Designing a minibinder against isopentenyl-diphosphate delta-isomerase

A protein surface rich in charged side chains poses a chemical problem: water already solvates it well, so a binder must repay each group it buries with a suitable partner. The site considered here, on isopentenyl-diphosphate delta-isomerase from a Chitinophagales bacterium, mixes such side chains with exposed backbone and some nonpolar surface. All structures and binding outcomes below are computed, and none is measured.

Target sequence: MTEKPEYVILVDATGKKTGIEEKLTAHQKGLLHRAFSIFIFNHNKEILLQRRAYSKYHFAGLWTNACCSHPGPGEKILHAAIRRLNEELGIAASLQIKEHITYSFTDEKSGLIENEFDYLLTGTYNGRVAFNKEEVESIEWVSVPVLQKRINETPQHFTPWFLMAMEKADLIFSD

Starting binder, 63 residues: QMSPEERAKRAKQLRRIISYDLQELTDIREDKAKADPEEKAKLDEEEKESLEDIAKLKKELEQ

Structure prediction before any mutation:
Amino acid sequence: MTEKPEYVILVDATGKKTGIEEKLTAHQKGLLHRAFSIFIFNHNKEILLQRRAYSKYHFAGLWTNACCSHPGPGEKILHAAIRRLNEELGIAASLQIKEHITYSFTDEKSGLIENEFDYLLTGTYNGRVAFNKEEVESIEWVSVPVLQKRINETPQHFTPWFLMAMEKADLIFSD
Amino acid sequence: QMSPEERAKRAKQLRRIISYDLQELTDIREDKAKADPEEKAKLDEEEKESLEDIAKLKKELEQ
């Protein structure tokens, strides 16, 4: 057993660090922790979506933004985001923090709780996406108007935090 | 040139980003207070980077 447990940064409602906790424990107890969501655009003004792997414990098979993850203890948000984007999608891109949202969603199947102070980051990338098939089922580049129509018609196909983030679209999608 | 409304939105965004960076700077400084010498050297570099980023954002906000 050489695998180290993953930890997340616990925060208060203002995003101030209050401690650390094992990732699984934080999700089991619904502890508010620091997280980030990455939105990637190409030069054709399309946004990159990922479909979560069917093997995921919660919210499996749903569409969402390019990457969602957590900084570890002592890891700056931007550095963690760059690292995870590369690990999950094979993308190297400059990222910018734009906004945050706070949410709490329970996955009824697993009982796990996503209680997150979630930073929204954006970046641009025009290359090939080499996604990690253990974490990602598939990817899609979609125009913003088409995405909005899909959200309006079939919101159940998307993760609930992605739908909430899209309400901040004027900040995420403004040039 | 941005419209007055676009300038106001950018200014609000810049203040928000600065607030996030200041929070991270606080985290770095708290971690430095507990760090051994090797970790402290790494955190000094991170603190310097954060201060430079904040300065750039404040300069843009003043425009």
């Amino acid at each position: 057993m050489t695998e180290k447990p993953e930890y997340v940064i616990l925060v208060d409602a203002t995003g101030k660090k209050t401690g650390i906790e094992e990732k699984l424990t934080a999700h089991q107890k619904g502890l508010l922790h620091r997280a980030f969501s990455i939105f990637i655009f190409n030069h054709n003004k399309e946004i990159l979506l990922q479909r979560r792997a069917y093997s995921k414990y919660h919210f499996a098979g749903l569409w969402t933004n390019a990457c969602c993850s957590h900084p570890g203890p002592g890891e700056k948000i931007l550095h963690a985001a760059i690292r995870r984007l590369n690990e999950e999608l094979g993308i190297a891109a400059s990222l910018q923090i734009k906004e945050h949202i706070t949410y709490s969603f329970t996955d009824e199947k697993s009982g796990l709780i996503e209680n997150e102070f979630d930073y929204l980051l954006t970046g641009t990338y025009n290359g090939r996406v080499a996604f990690n098939k253990e974490e990602v089922e598939s990817i899609e580049w979609v125009s913003v108007p088409v995405l909005q129509k899909r959200i309006n018609e079939t919101p159940q196909h998307f993760t609930p935090w992605f739908l909430m983030a899209m309400e901040k679209a004027d900040l995420i999608f403004s040039d | 040139q941005m419209s007055p409304e676009e300038r106001a939105k950018r200014a609000k965004q810049l203040r928000r980003i600065i607030s996030y960076d200041l929070q991270e700077l606080t985290d770095i400084r708290e971690d430095k207070a507990k760090a051994d010498p090797e970790e402290k050297a790494k955190l000094d570099e991170e603190e310097k980077e954060s201060l430079e980023d904040i300065a750039k954002l404040k300069k843009e906000l003043e425009q």

The starting design is the current lead at the outset, and each variant is built from the lead of the moment. Edits always refer to the binder, whose first helix makes most of the contacts.

With R16H and Y20W, association with the target is predicted to deteriorate sharply. In the lead, first-helix Arg16 forms a salt bridge with target Glu99. Tyr20 lies against the target's Ile97, Glu99, His100 and Tyr119 and hydrogen bonds to His100, including its backbone. Histidine is shorter than arginine and mostly neutral, while tryptophan is bulky and lacks the hydroxyl. The variant cannot be placed reliably, and either edit could be responsible.

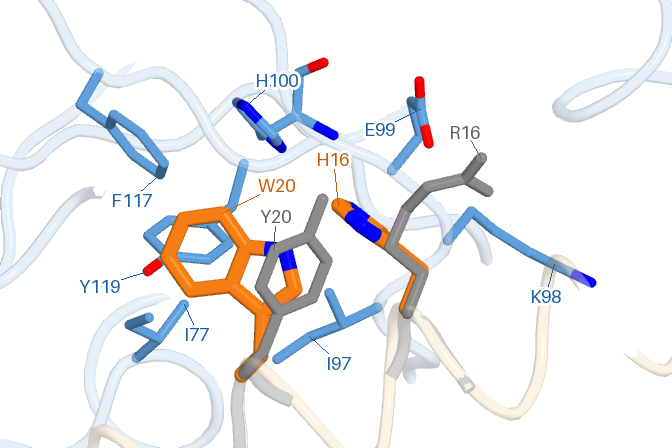
Y20W and R16H are laid onto the earlier pose near target Ile97, Glu99, His100 and Tyr119, with old side chains gray, new ones orange and target residues blue. In every panel, a dashed line is a polar contact in that particular model; a bond that most other predictions lack is treated as absent in the text.

Predicted binding after Q23D and E24M is far worse than that of the current lead. Further along the first helix, Gln23 rests on the target loop at Gly15 and Lys16, while Glu24 meets target Lys76 and hydrogen bonds to the backbone of Ile77. Methionine is a poor substitute for that acceptor, a plausible cost, although no dependable pose emerges to separate the edits.

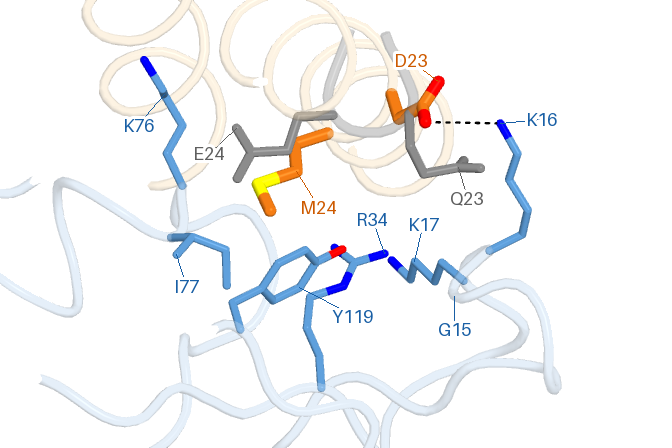
E24M and Q23D appear with target Gly15, Lys16, Lys76 and Ile77.

After R16E and S50A, the binder is expected to bind much more loosely. Glutamate replaces the partner of target Glu99 with a like charge, and alanine removes the hydroxyl through which second-helix Ser50 bonds to target Lys76. Both could hurt, and the binder's position becomes uncertain.

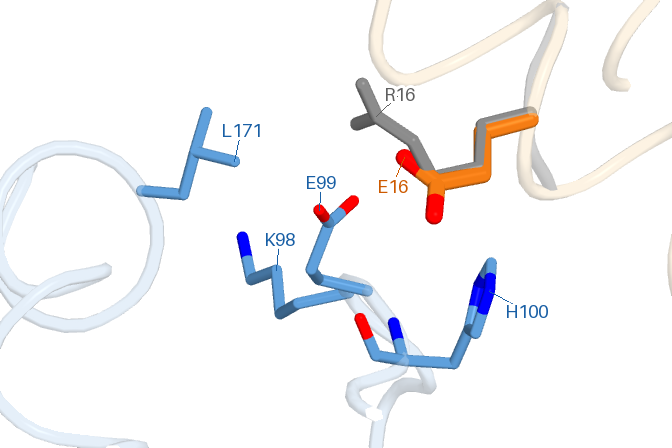
R16E is overlaid on the earlier pose beside target Lys98, Glu99 and His100.

With I17L and D27R in place, the binder is predicted to underperform the current lead by a wide margin. On the first helix, Ile17 only grazes target Ile97, whereas Asp27 touches target Lys17 and pairs with Arg34. An arginine facing those positive residues is the likelier culprit, but the edits come together and yield no trustworthy pose.

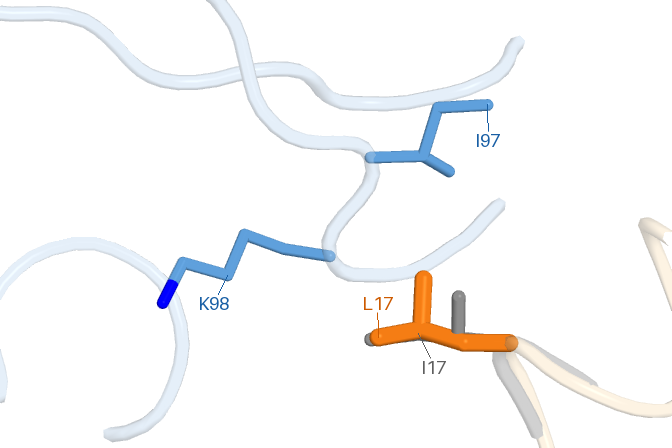
I17L is overlaid on the earlier pose near target Ile97 and Lys98.

With E24Q and E49H, modelled association deteriorates greatly. Glu24 and second-helix Glu49 both lie at target Lys76, with Glu49 forming the salt bridge. The variant has no well-defined placement, perhaps because it withdraws both negative charges from that lysine.

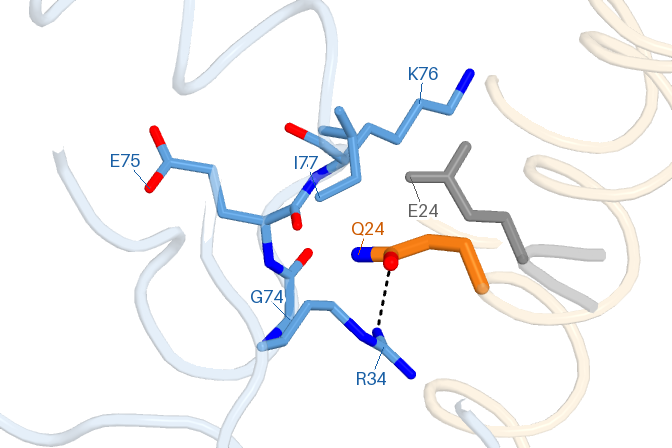
E24Q appears with target Lys76 and Ile77.

Predicted binding after E46N is far better than that of the current lead. Second-helix Glu46 simply rests against target Lys76. Asn46 keeps that contact and adds a hydrogen bond to the backbone of target Gly74, plausibly because its amide can donate to a carbonyl, as a carboxylate cannot. The salt bridge to Lys76 also passes from binder Glu49 to Glu24, while the binder's Glu24 and Asp27 lose some packing. This variant becomes the current lead.

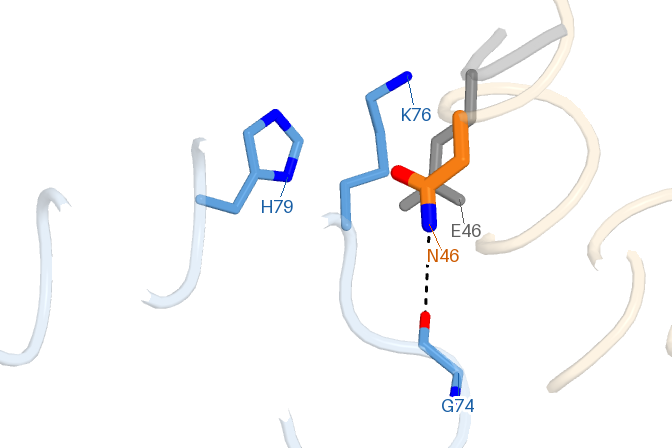
E46N appears with target Gly74, Lys76 and His79.

After Y20E, the binder is predicted to bind much more weakly. This single edit trades the ring lying across target Ile97, Glu99, His100 and Tyr119 for a carboxylate, and no convincing complex remains. Lost packing and repulsion from Glu99 probably both contribute.

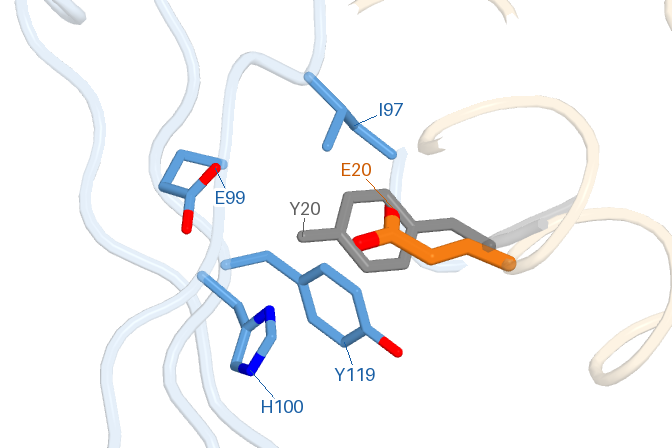
Y20E is overlaid on the earlier pose among target Ile97, Glu99, His100 and Tyr119.

With S50W in place, the binder is predicted to fall far behind the current lead. Tryptophan cannot reproduce the small hydroxyl that bonds to target Lys76, and it may crowd the polar groups gathered there. With the pose uncertain, both explanations stay open.

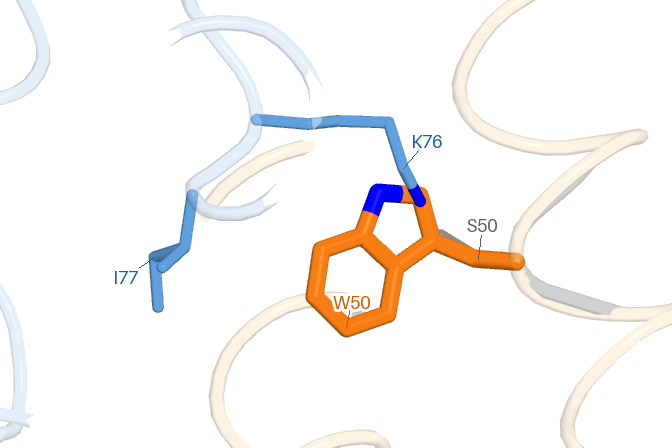
S50W is overlaid on the earlier pose beside target Lys76 and Ile77.

With E24N and E49V, computed association deteriorates severely. Asn24 still touches target Lys76 but loses the salt bridge and the bond to Ile77's backbone. Val49 gives up Glu49's contacts with target Lys76 and His79. The binder shifts: its Gln13 reaches target Gln96 and Ile97, while its Tyr20 loses the bond to His100's backbone. Weakening one patch apparently disturbs its neighbours.

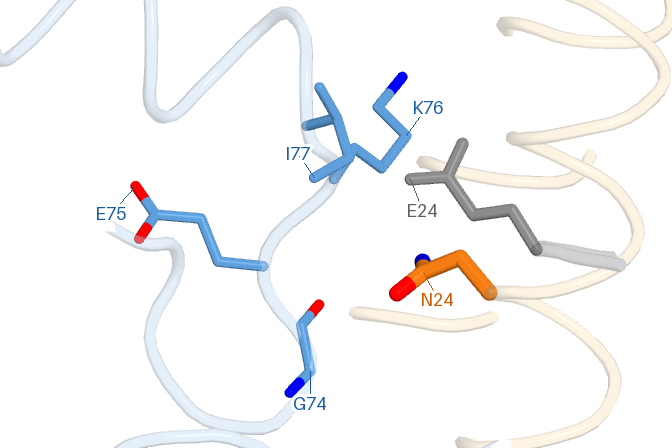
E24N appears with target Gly74, Lys76 and Ile77.

Predicted binding after D27N is much worse than that of the current lead. Asparagine preserves the size of aspartate but cannot form its salt bridge with target Arg34, and the binder no longer finds a reliable position. So close a substitution suggests that the charge itself matters.

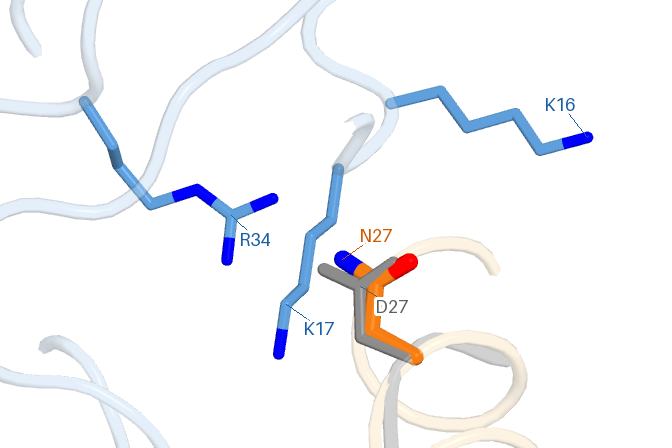
D27N is overlaid on the earlier pose near target Lys16, Lys17 and Arg34.

After I17G and E24Q, the binder is predicted to bind more loosely. Gly17 loses the light touch on target Ile97. Gln24 keeps the bond to the backbone of target Ile77 but leaves Lys76, which pairs with binder Glu49 again. That backup may explain why the drop is milder than when E24Q came with E49H, although the lead has also changed since.

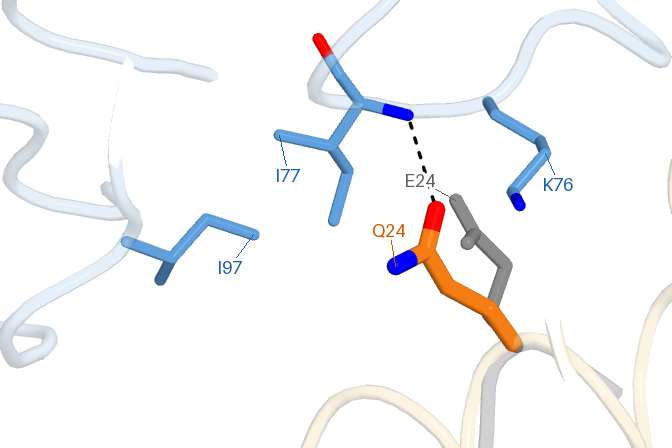
E24Q appears with target Lys76, Ile77 and Ile97.

With I17N and S19G in place, the binder is predicted to outperform the current lead. Where isoleucine brushed target Ile97, Asn17 hydrogen bonds to its backbone. One turn away, binder Gln13 gains bonds to the backbone of target Ile97 and Lys98. Position 19 makes no lasting contact before or after, so amides satisfying an exposed strand are an attractive explanation, though neither edit is tested alone. Both are carried forward in the new lead.

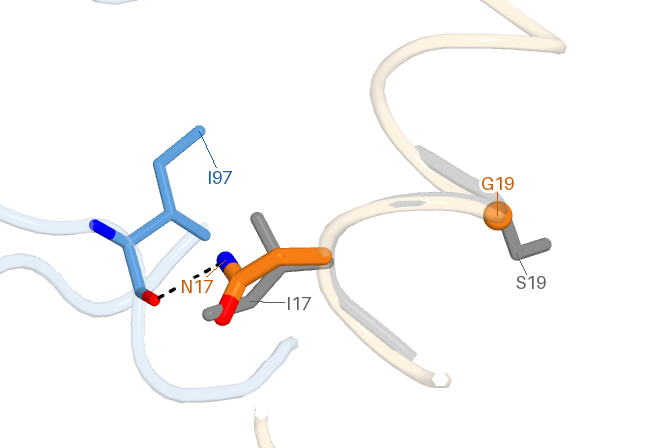
I17N and S19G appear with target Ile97.

With Q23I and K42H, predicted association holds. Ile23 exchanges glutamine's packing on target Gly15 and Lys16 for glancing contacts with these and with Thr14, Arg34 and Tyr119. Second-helix His42 just reaches target Gly74, where lysine had no steady partner. Both positions seem tolerant, and the lead stays unchanged.

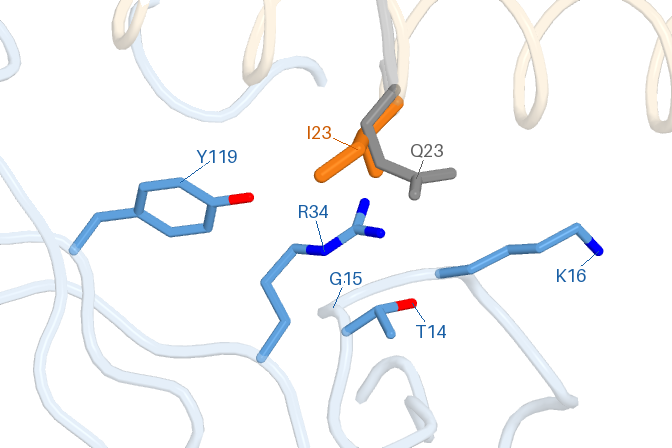
Q23I appears with target Thr14, Gly15, Lys16, Arg34 and Tyr119.

Computed binding after T26D and D27E is on par with that of the current lead. Position 26 stays clear of the target. Glu27 lacks the bond that Asp27 now makes to the backbone of target Lys17, but retains the Arg34 salt bridge. Binder Gln23 gains a backbone bond at target Thr14, while binder Glu30 loses its pairing with target Lys16. Charge appears to matter more than length at position 27. Neither edit is kept.

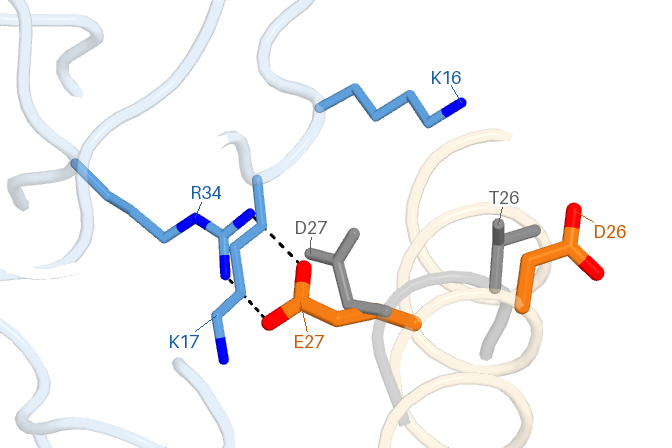
D27E and T26D appear with target Lys16, Lys17 and Arg34.

After E24R, the binder is expected to bind far more loosely. Glu24 both pairs with target Lys76 and accepts a hydrogen bond from Ile77's backbone. Arginine suits neither role and presumably repels the lysine, and no credible pose is found.

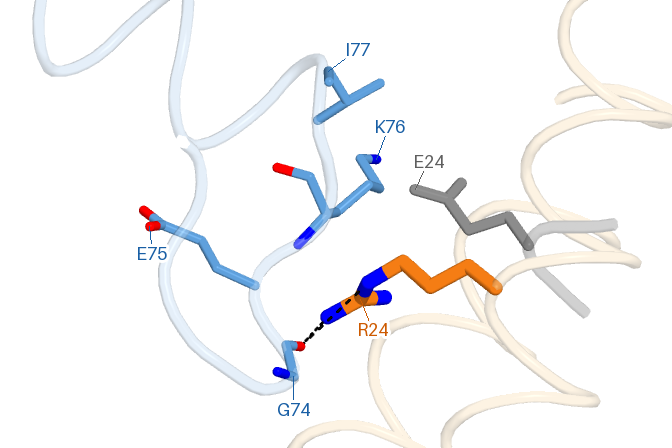
E24R appears with target Glu75, Lys76 and Ile77.

With Q13E and N46Q in place, the binder is predicted to trail the current lead by a long way. Glu13 gains a salt bridge with target Lys98 and touches Leu171, but surrenders the backbone bonds to Ile97 and Lys98. Gln46 keeps the same contacts as asparagine, while binder Asp27 loses its packing on target Lys17. The lost backbone bonds may outweigh the new ion pair, though a cost from the longer Gln46 cannot be excluded.

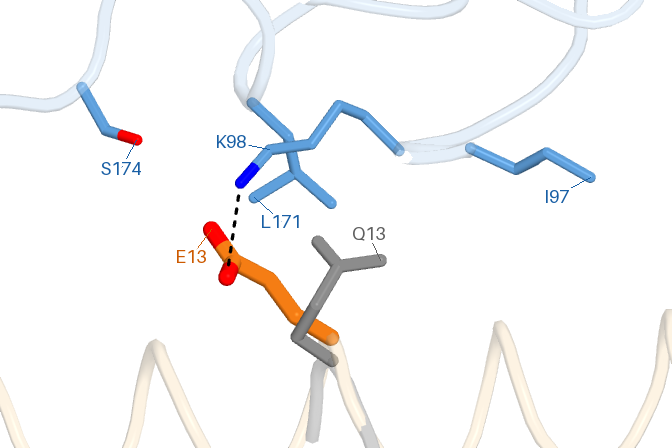
Q13E appears with target Ile97, Lys98 and Leu171.

With Y20Q and D31P, modelled association deteriorates sharply. Gln20 still touches target Ile97 and Tyr119 but loses Glu99 and His100. Pro31 removes aspartate's salt bridge with target Lys17 and may distort the first helix. The binder's Asp27 and Glu30 also lose bonds to that loop, and a new bond from binder Gln23 to Tyr119 evidently does not compensate.

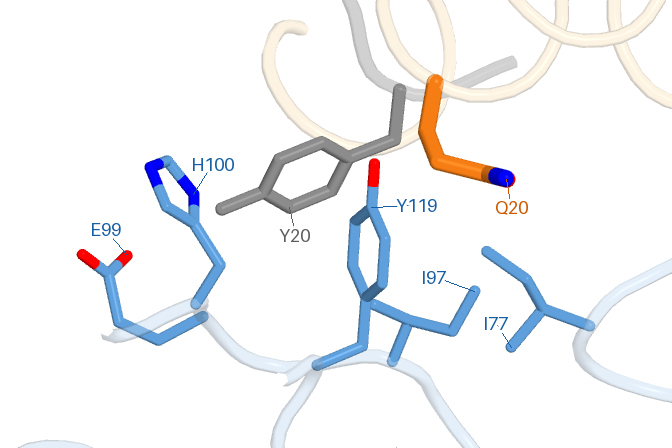
Y20Q appears with target Ile97, Glu99, His100 and Tyr119.

Predicted binding after Y20T and E24D is far worse than that of the current lead. Thr20 reaches only target Ile97. Asp24 keeps its charge but loses the Lys76 salt bridge, which reverts to binder Glu49, and the Ile77 backbone bond. The binder's Arg16 and Gln23 lose contacts too. Both replacements seem too short for their roles.

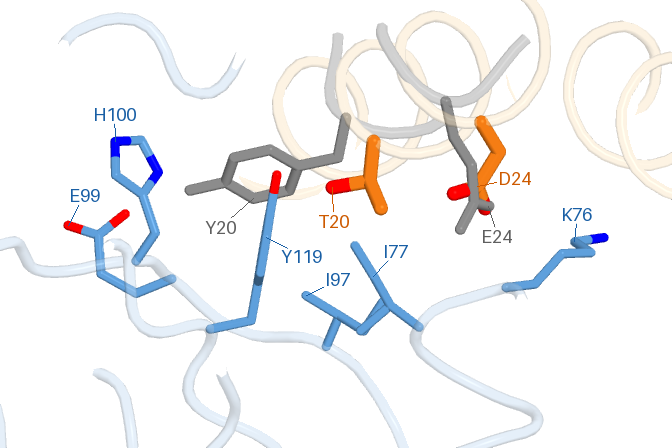
Y20T and E24D appear with target Lys76, Ile77, Ile97, His100 and Tyr119.

After K56A, the binder is expected to bind as before. This second-helix position has no steady contact with the target as lysine or alanine, so there is little to gain or lose. The edit is not adopted.

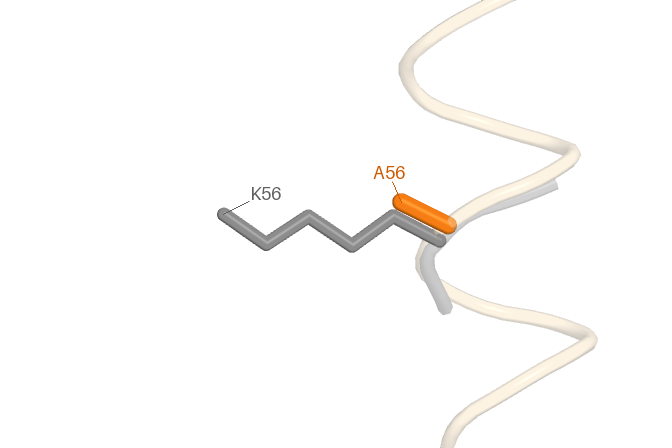
K56A appears with no target residue close enough to be drawn.

The best design overall carries I17N, S19G and E46N. It is predicted to bind far better than the starting design, and its interface is modelled with confidence.

Final binder: QMSPEERAKRAKQLRRNIGYDLQELTDIREDKAKADPEEKAKLDENEKESLEDIAKLKKELEQ

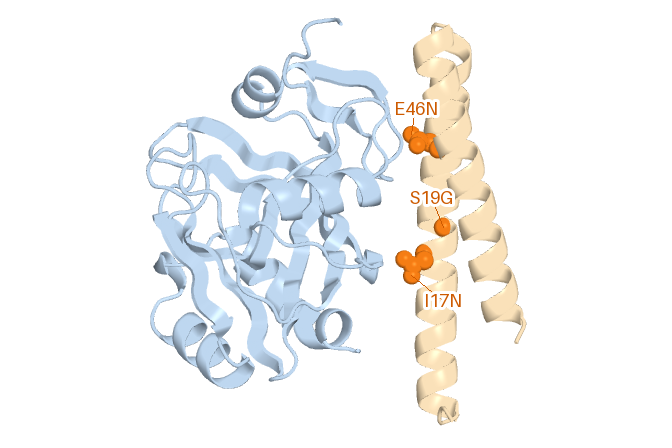
The final complex shows the target in pale blue, the binder in pale orange and the side chains that differ from the start as orange spheres.

For this target, the predictions favor a tyrosine at binder position 20, spanning target Ile97, Glu99, His100 and Tyr119, with binder Arg16 beside it to pair with Glu99. They favor amides facing exposed backbone: binder Gln13 and Asn17 along target Ile97 and Lys98, and binder Asn46 at target Gly74. Of these, only Asn46 is supported by an edit made alone.

The target's basic residues call for acids, with a full-length glutamate at binder position 24 for Lys76 and either aspartate or glutamate at 27 for Arg34. Binder Glu49 and the small Ser50 complete the group around Lys76, while binder Glu30 and Asp31 meet target Lys16 and Lys17. Binder positions 23, 26, 42 and 56 appear more forgiving. The predictions argue against replacing the tyrosine, neutralizing or reversing the charges at 24 and 27, adding bulk at 50, and assuming that a new salt bridge repays lost backbone hydrogen bonds.